Designing a nanobody against a DUF3795 domain-containing protein

Target, a DUF3795 domain-containing protein from Bacillota: MTVMKEILSKCGFRCDLCPAYSENITCDEDKKAVSEGWKRLFGFEIPPEEIECVGCHNKGNHPDNGCPVRPCAVERNIENCGFCDNFECDALKTRTGFLDDYLKKRSVDISTADYERYIVPYESRERMKSIKSKNELDNNLK

Starting nanobody, numbered sequentially rather than by an antibody scheme: QVQLVESGGGLVQAEGSLRLSCLVSGDTFSTSNVGWYRQAPGKQREFVARIWFFGSIDYADSVRGRFTISKDNSKKTLYLQMGSLQPEDTAVYYCRLNDGDEYWGQGTQVTVSS

Predicted complex (target, then binder):
Amino acid sequence: MTVMKEILSKCGFRCDLCPAYSENITCDEDKKAVSEGWKRLFGFEIPPEEIECVGCHNKGNHPDNGCPVRPCAVERNIENCGFCDNFECDALKTRTGFLDDYLKKRSVDISTADYERYIVPYESRERMKSIKSKNELDNNLK
Amino acid sequence: QVQLVESGGGLVQAEGSLRLSCLVSGDTFSTSNVGWYRQAPGKQREFVARIWFFGSIDYADSVRGRFTISKDNSKKTLYLQMGSLQPEDTAVYYCRLNDGDEYWGQGTQVTVSS
């Protein structure tokens, strides 16, 4: 299909754009490509058989199974951290802010294709702040 | 130029605790994958615990619940709090940093007596 609705993880990643998301995996070669791409760009060492992610809102495989944000948001029964009264806790700051430091400190020539595939899905910090700000305005109007 | 220096190893009795530290030089610490590995005599080096650059933490099954990995970006230091230590935890413990390139410390010996 040519258009997928925006799907946000608990920390604001774009699952619809993430190459590991189950709806973006069509074959074993896709799993290998993601495993190798994550290792090459981030040093993230996830074998191909563990790549396919069901998204934060479903039970099943999540290649980042050590994430501290998803279990917290699930326990709080919130759609994402933009609905949390403890916004912006340290766990979320680390999760949403890492790319700013990463891109600033890595004078690496990242190809356009690699940037779109492996960086864009995880650019979530401003998105989460925008969601939180909107939620605070909605609450004040109530 | 990244260099890693481990400390905190030693001899401890079973059920005891130790805290390992790894001081990292260079400016990529906060954006790197950092972790602990160990190697017992005659065995292959094995994964112990790791903090991914985006904050997620993984543990080997053999240490889950007993060990806690943490880091302090301002001090460029990686920690491993080891509790409920057993003789099978005896090994040289190595600090690892991966910022796209891989770097290792020289290791610190942990010996757990029964």

All structures and binding outcomes here are computed predictions, not measurements.

Round 1. Does the N33V variant hold the target more tightly? Prediction: seemingly not; its grip loosens, and the starting design remains the baseline. In CDR1, Asn33 hydrogen-bonds to the backbone of target Phe42 and Gly43. Valine cannot make those bonds, and the variant has no reliable pose to show what replaces them.

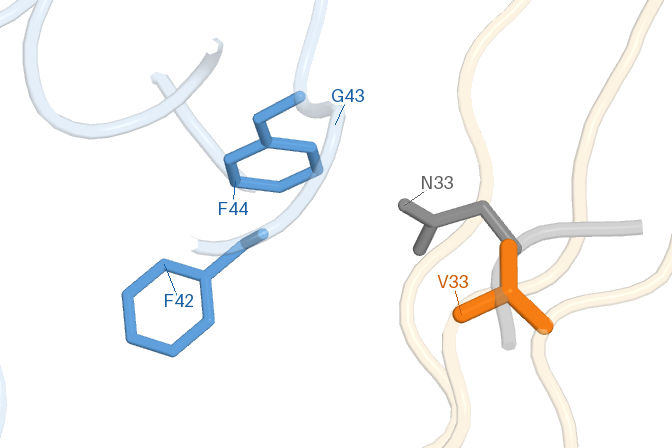
N33V beside target Phe42, Gly43 and Phe44, with the old side chain gray, the new one orange and target residues blue. Dashes in these pictures mark polar contacts in a single prediction; the discussion ignores those that don't recur across predictions.

Round 2. Should we worry that F54R/S56G might wreck binding? Prediction: yes, binding worsens greatly, so the baseline stays. In CDR2, Phe54 rests against target Phe44, Asp64 and Phe98, while Ser56 hydrogen-bonds to Asp64 and Arg95 and lies against Gly66. The variant's placement is uncertain, but putting a charge among aromatic rings and removing the hydroxyl could both be costly.

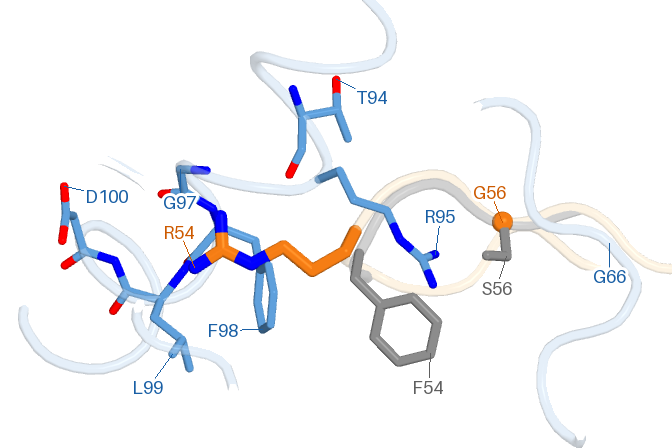
F54R/S56G laid onto the earlier pose, near target Gly66, Arg95 and Phe98.

Round 3. What does F53I do to affinity? Prediction: it raises it, and Ile53 enters the baseline. Phe53 in CDR2 contacts target Phe42 and Phe98; isoleucine keeps the position hydrophobic and still meets Phe98. These contacts do not explain the gain.

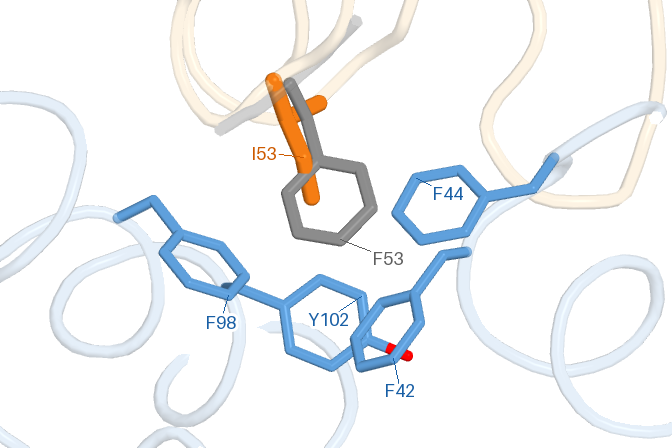
F53I among target Phe42, Phe44, Phe98 and Tyr102.

Round 4. Does G55P/S56D make the binder less effective? Prediction: yes, far less, and neither substitution is kept. Gly55 in CDR2 only brushes target Pro68 and Thr94, and no dependable pose emerges for the variant. Proline may strain the loop, while aspartate would put a negative charge where Ser56 bonds to target Asp64.

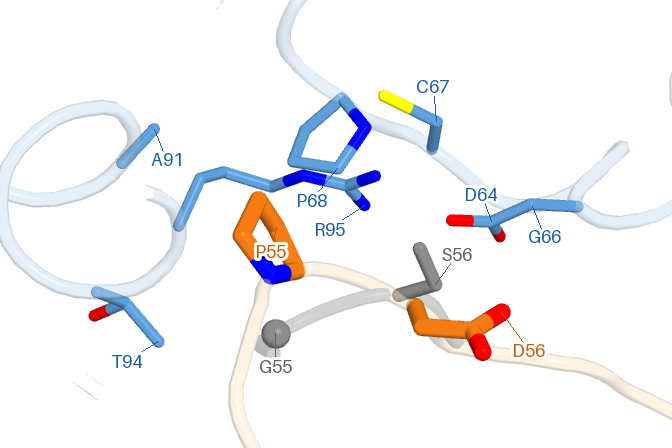
G55P/S56D laid onto the earlier pose, near target Asp64, Pro68, Thr94 and Arg95.

Round 5. Assume F54W is introduced. Does binding drop? Prediction: no, it rises, and Trp54 joins the baseline. Tryptophan retains phenylalanine's contacts with target Phe44, Asp64, Arg95 and Phe98 and reaches Phe13 and Tyr122. It also hydrogen-bonds to Asp64 and, through its backbone, to Arg95. A larger ring with a hydrogen-bond donor seems to suit this aromatic site with an acidic edge.

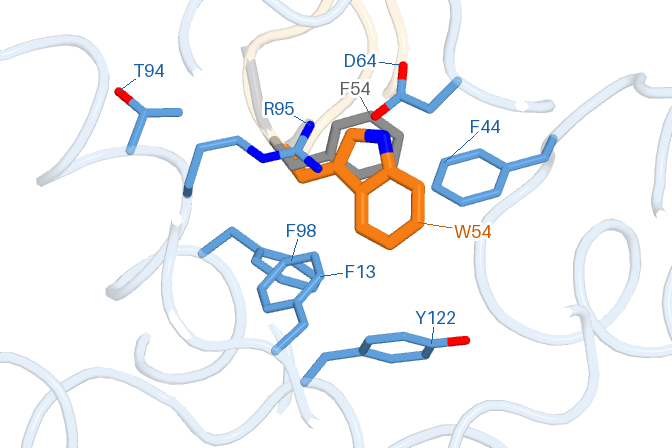
F54W with target Phe13, Phe44, Asp64, Arg95, Phe98 and Tyr122.

Round 6. Does N33V/I53F tighten the hold on the target? Prediction: seemingly not; it weakens, leaving the baseline unchanged. Val33 trades asparagine's hydrogen bonds for packing against target Gly43 and Phe44, and Phe53 adds Tyr102 to isoleucine's aromatic partners. Binder Trp52 shifts from Glu45 to Ile46 and Asp64, and binder Arg50 loses its salt bridge to Glu45. The lost polar contacts may outweigh the added packing.

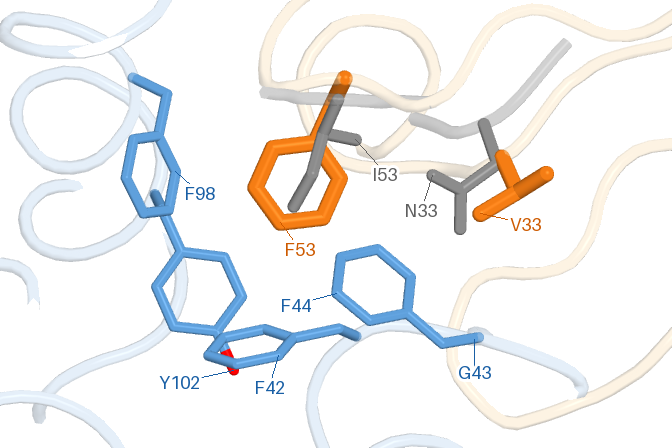
N33V/I53F with target Phe42, Gly43, Phe44, Phe98 and Tyr102.

Round 7. Is W54Q/S56H cause for concern? Prediction: yes, binding is much weaker, and the pair is dropped. Glutamine lacks the broad ring that Trp54 sets against the target's aromatics, and histidine may be too bulky for serine's place by Asp64 and Arg95. With no trustworthy pose, both explanations are tentative.

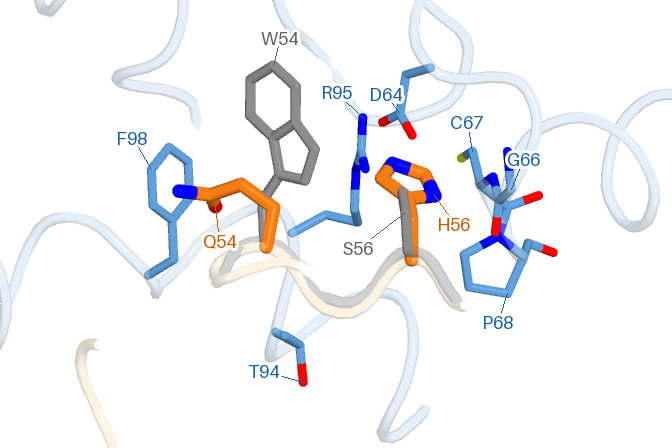
W54Q/S56H laid onto the earlier pose, near target Asp64, Gly66, Arg95 and Phe98.

Round 8. How does W54F/G55A affect affinity? Prediction: it reduces it sharply, so the baseline stands. Phe54 gives up tryptophan's contacts with target Phe13 and Tyr122 and its hydrogen bond to Asp64, and binder Ile53 loses touch with Phe44. Ala55 presses against target Thr94, which glycine only grazes. Undoing round 5 probably explains part of the loss, and the added methyl may crowd the loop.

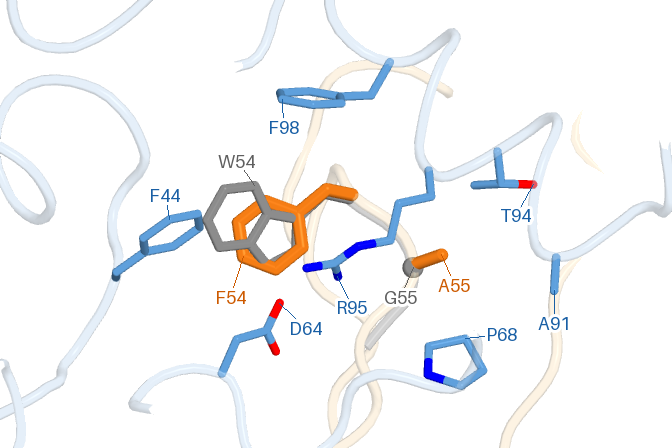
W54F/G55A with target Phe44, Asp64, Thr94, Arg95 and Phe98.

Round 9. Does N33V/W52M leave the binder less effective? Prediction: no, more effective, and both substitutions enter the baseline. Val33 lies against target Gly43 without asparagine's hydrogen bonds. Met52 in CDR2 keeps tryptophan's contact with Phe44 but not Glu45. Binder Trp54 gains Phe42 while losing Phe13 and its backbone bond to Arg95, and Ile53 leaves Phe44. Since N33V alone fares worse in round 1, its effect may depend on its neighbors; flexible methionine could let them settle differently.

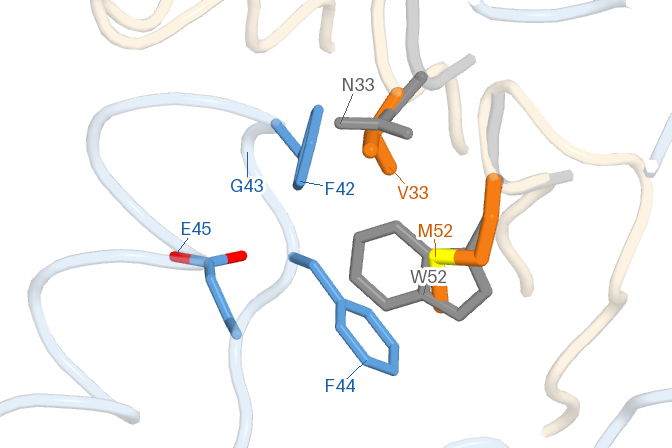
N33V/W52M beside target Phe42, Gly43, Phe44 and Glu45.

Round 10. Suppose G55R/D58N is introduced. Does binding fall? Prediction: yes, steeply, and the baseline is retained. In CDR2, Gly55 makes only glancing contact with target Pro68 and Thr94, as does Asp58 with Gly66. Arginine adds far more bulk than the asparagine swap and is the likelier culprit, but the variant cannot be placed reliably and neither change is tested alone.

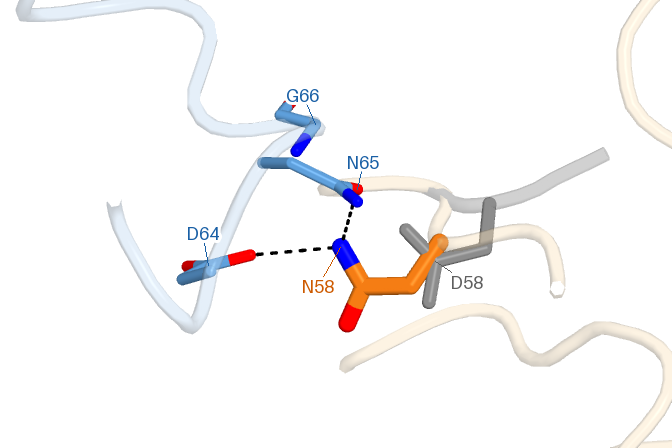
D58N near target Asp64, Asn65 and Gly66.

Round 11. Does the D27W/G55Q variant grip more tightly? Prediction: seemingly not; its grip loosens greatly, and it is set aside. Asp27 in CDR1 sits at the fringe of target Lys105, so tryptophan removes a potentially helpful negative charge. Glutamine again puts a side chain at position 55. No convincing pose is available to separate these effects.

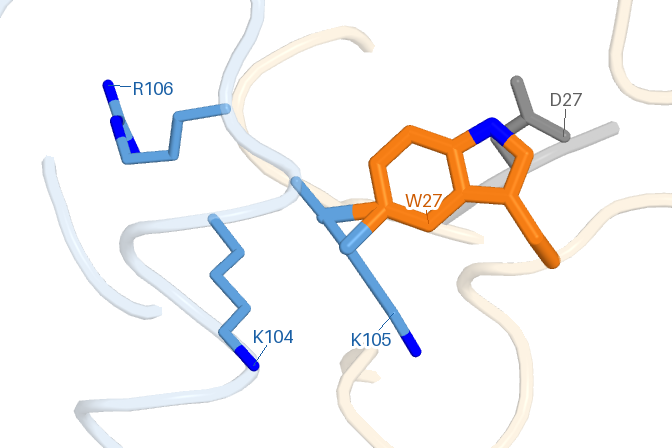
D27W near target Lys104, Lys105 and Arg106.

Round 12. Should we worry about I53F/R96K? Prediction: no, it should enhance binding greatly, and this becomes the baseline. Phe53 meets the same target residues as Ile53 now does: Phe42, Phe98 and Tyr102. Lys96 in CDR3 preserves arginine's salt bridge to Glu45. Binder Arg50 and Asp58 gain hydrogen bonds to the backbone of Glu45 and Gly66, respectively. Those bonds may offset Trp54 packing less against Asp64 and Arg95, and binder Glu102 approaching the like-charged Glu45. Neither substitution can take the credit alone.

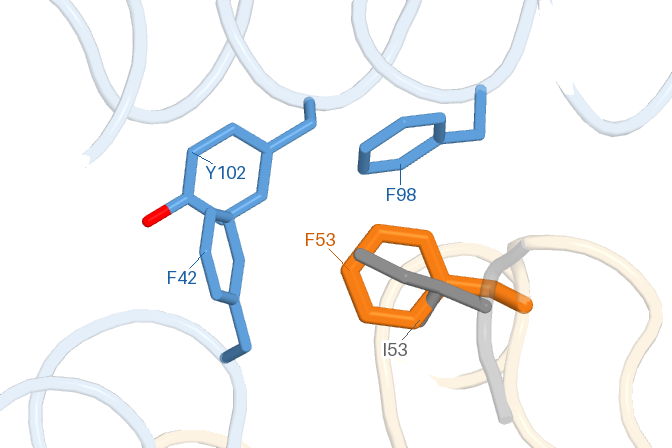
I53F among target Phe42, Phe98 and Tyr102.

Round 13. What does T31E/G55L do to affinity? Prediction: it reduces it greatly, so neither is carried forward. Thr31 in CDR1 nestles against target Asp101 and Tyr102. Glutamate could be repelled by Asp101, and leucine may not fit in place of Gly55, though the variant's pose is too uncertain to tell.

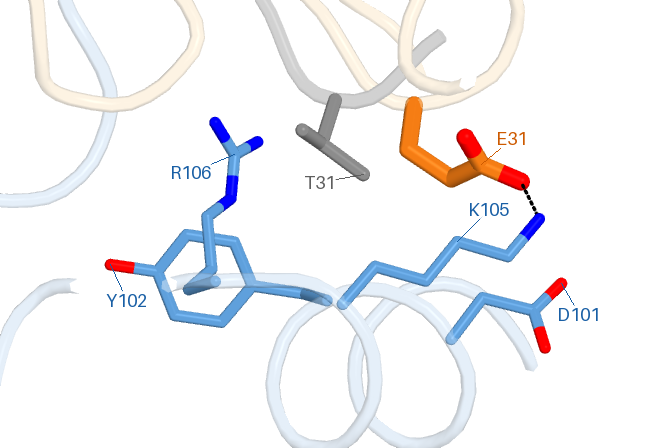
T31E near target Asp101, Tyr102, Lys105 and Arg106.

Round 14. Does V33L make the binder less effective? Prediction: yes, much less, and the baseline keeps valine. Val33 sits against target Gly43, while the leucine variant finds no reliable pose. Both are hydrophobic, so leucine's longer reach may simply exceed the room beside the target backbone.

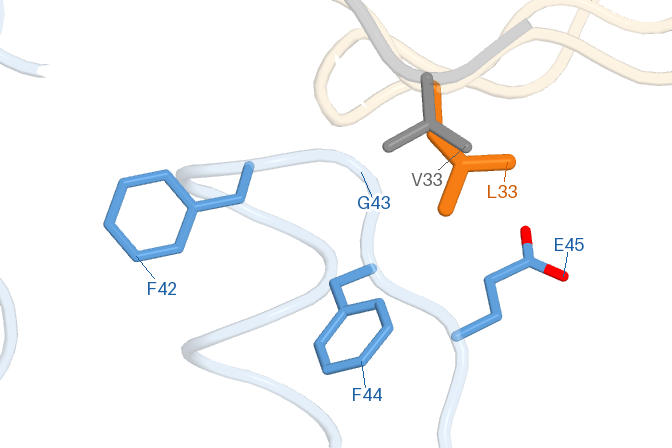
V33L beside target Phe42, Gly43, Phe44 and Glu45.

Round 15. Assume G100Y is introduced. Does binding drop? Prediction: yes, by a large margin, and the baseline holds. Gly100 in CDR3 skims target Lys39, Arg40 and Gly43. Tyrosine instead leans on Arg106 and Val108, and binder Asp99 loses its backbone hydrogen bond to Arg106. The new packing apparently fails to compensate for disturbing the loop.

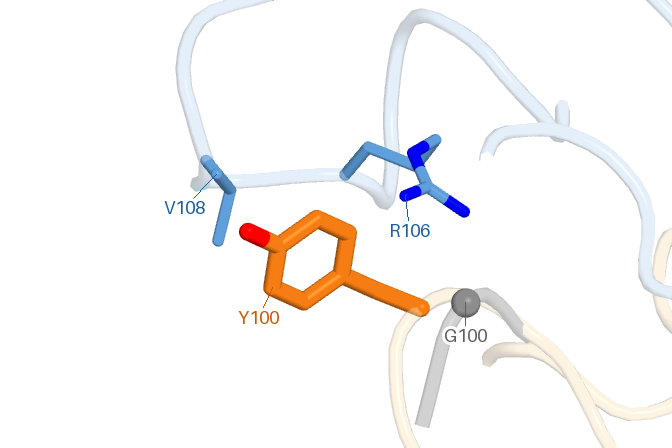
G100Y near target Arg106 and Val108, with the old binder laid onto the new pose.

The best design comes from round 12 and carries N33V/W52M/F54W/R96K, with position 53 back to phenylalanine. It is predicted to bind far better than the start, with a confidently modelled interface.

Final sequence: QVQLVESGGGLVQAEGSLRLSCLVSGDTFSTSVVGWYRQAPGKQREFVARIMFWGSIDYADSVRGRFTISKDNSKKTLYLQMGSLQPEDTAVYYCKLNDGDEYWGQGTQVTVSS

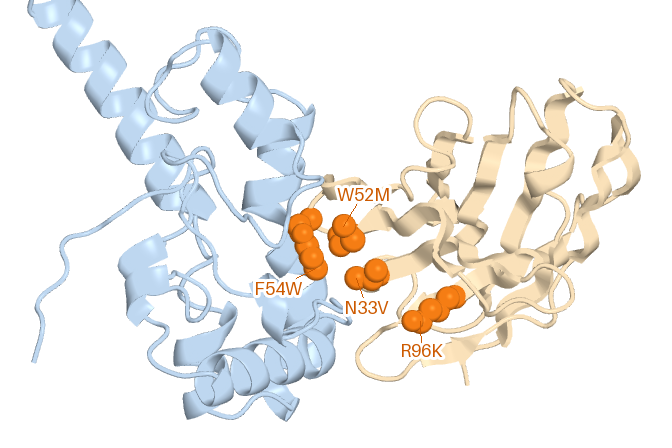
The final complex, with the target pale blue, the binder pale orange and side chains that differ from the start as orange spheres.

Against this target, the predictions favor a hydrophobic CDR2 covering target Phe42, Phe44, Phe98 and Tyr102. Binder position 54 does best with tryptophan, which also bonds to Asp64. Position 53 takes phenylalanine or isoleucine depending on context, and Met52 works alongside a compact Val33 against target Gly43.

Around that core, the favored design keeps Ser56 bonded to target Asp64 and Arg95, a positive residue at 96 facing Glu45, and Thr31 against Asp101 and Tyr102. Binder Arg50 and Asp58 bond to the target's backbone, and the backbone of Asp99 bonds to Arg106.

The predictions argue against leucine at 33, tyrosine at 100 and, less directly, polar replacements at 54 or acidic ones at 31 and 56. Every variant replacing Gly55 or Ser56 fares far worse, although each carries a second substitution. A lightly touching glycine is therefore no guarantee of spare room.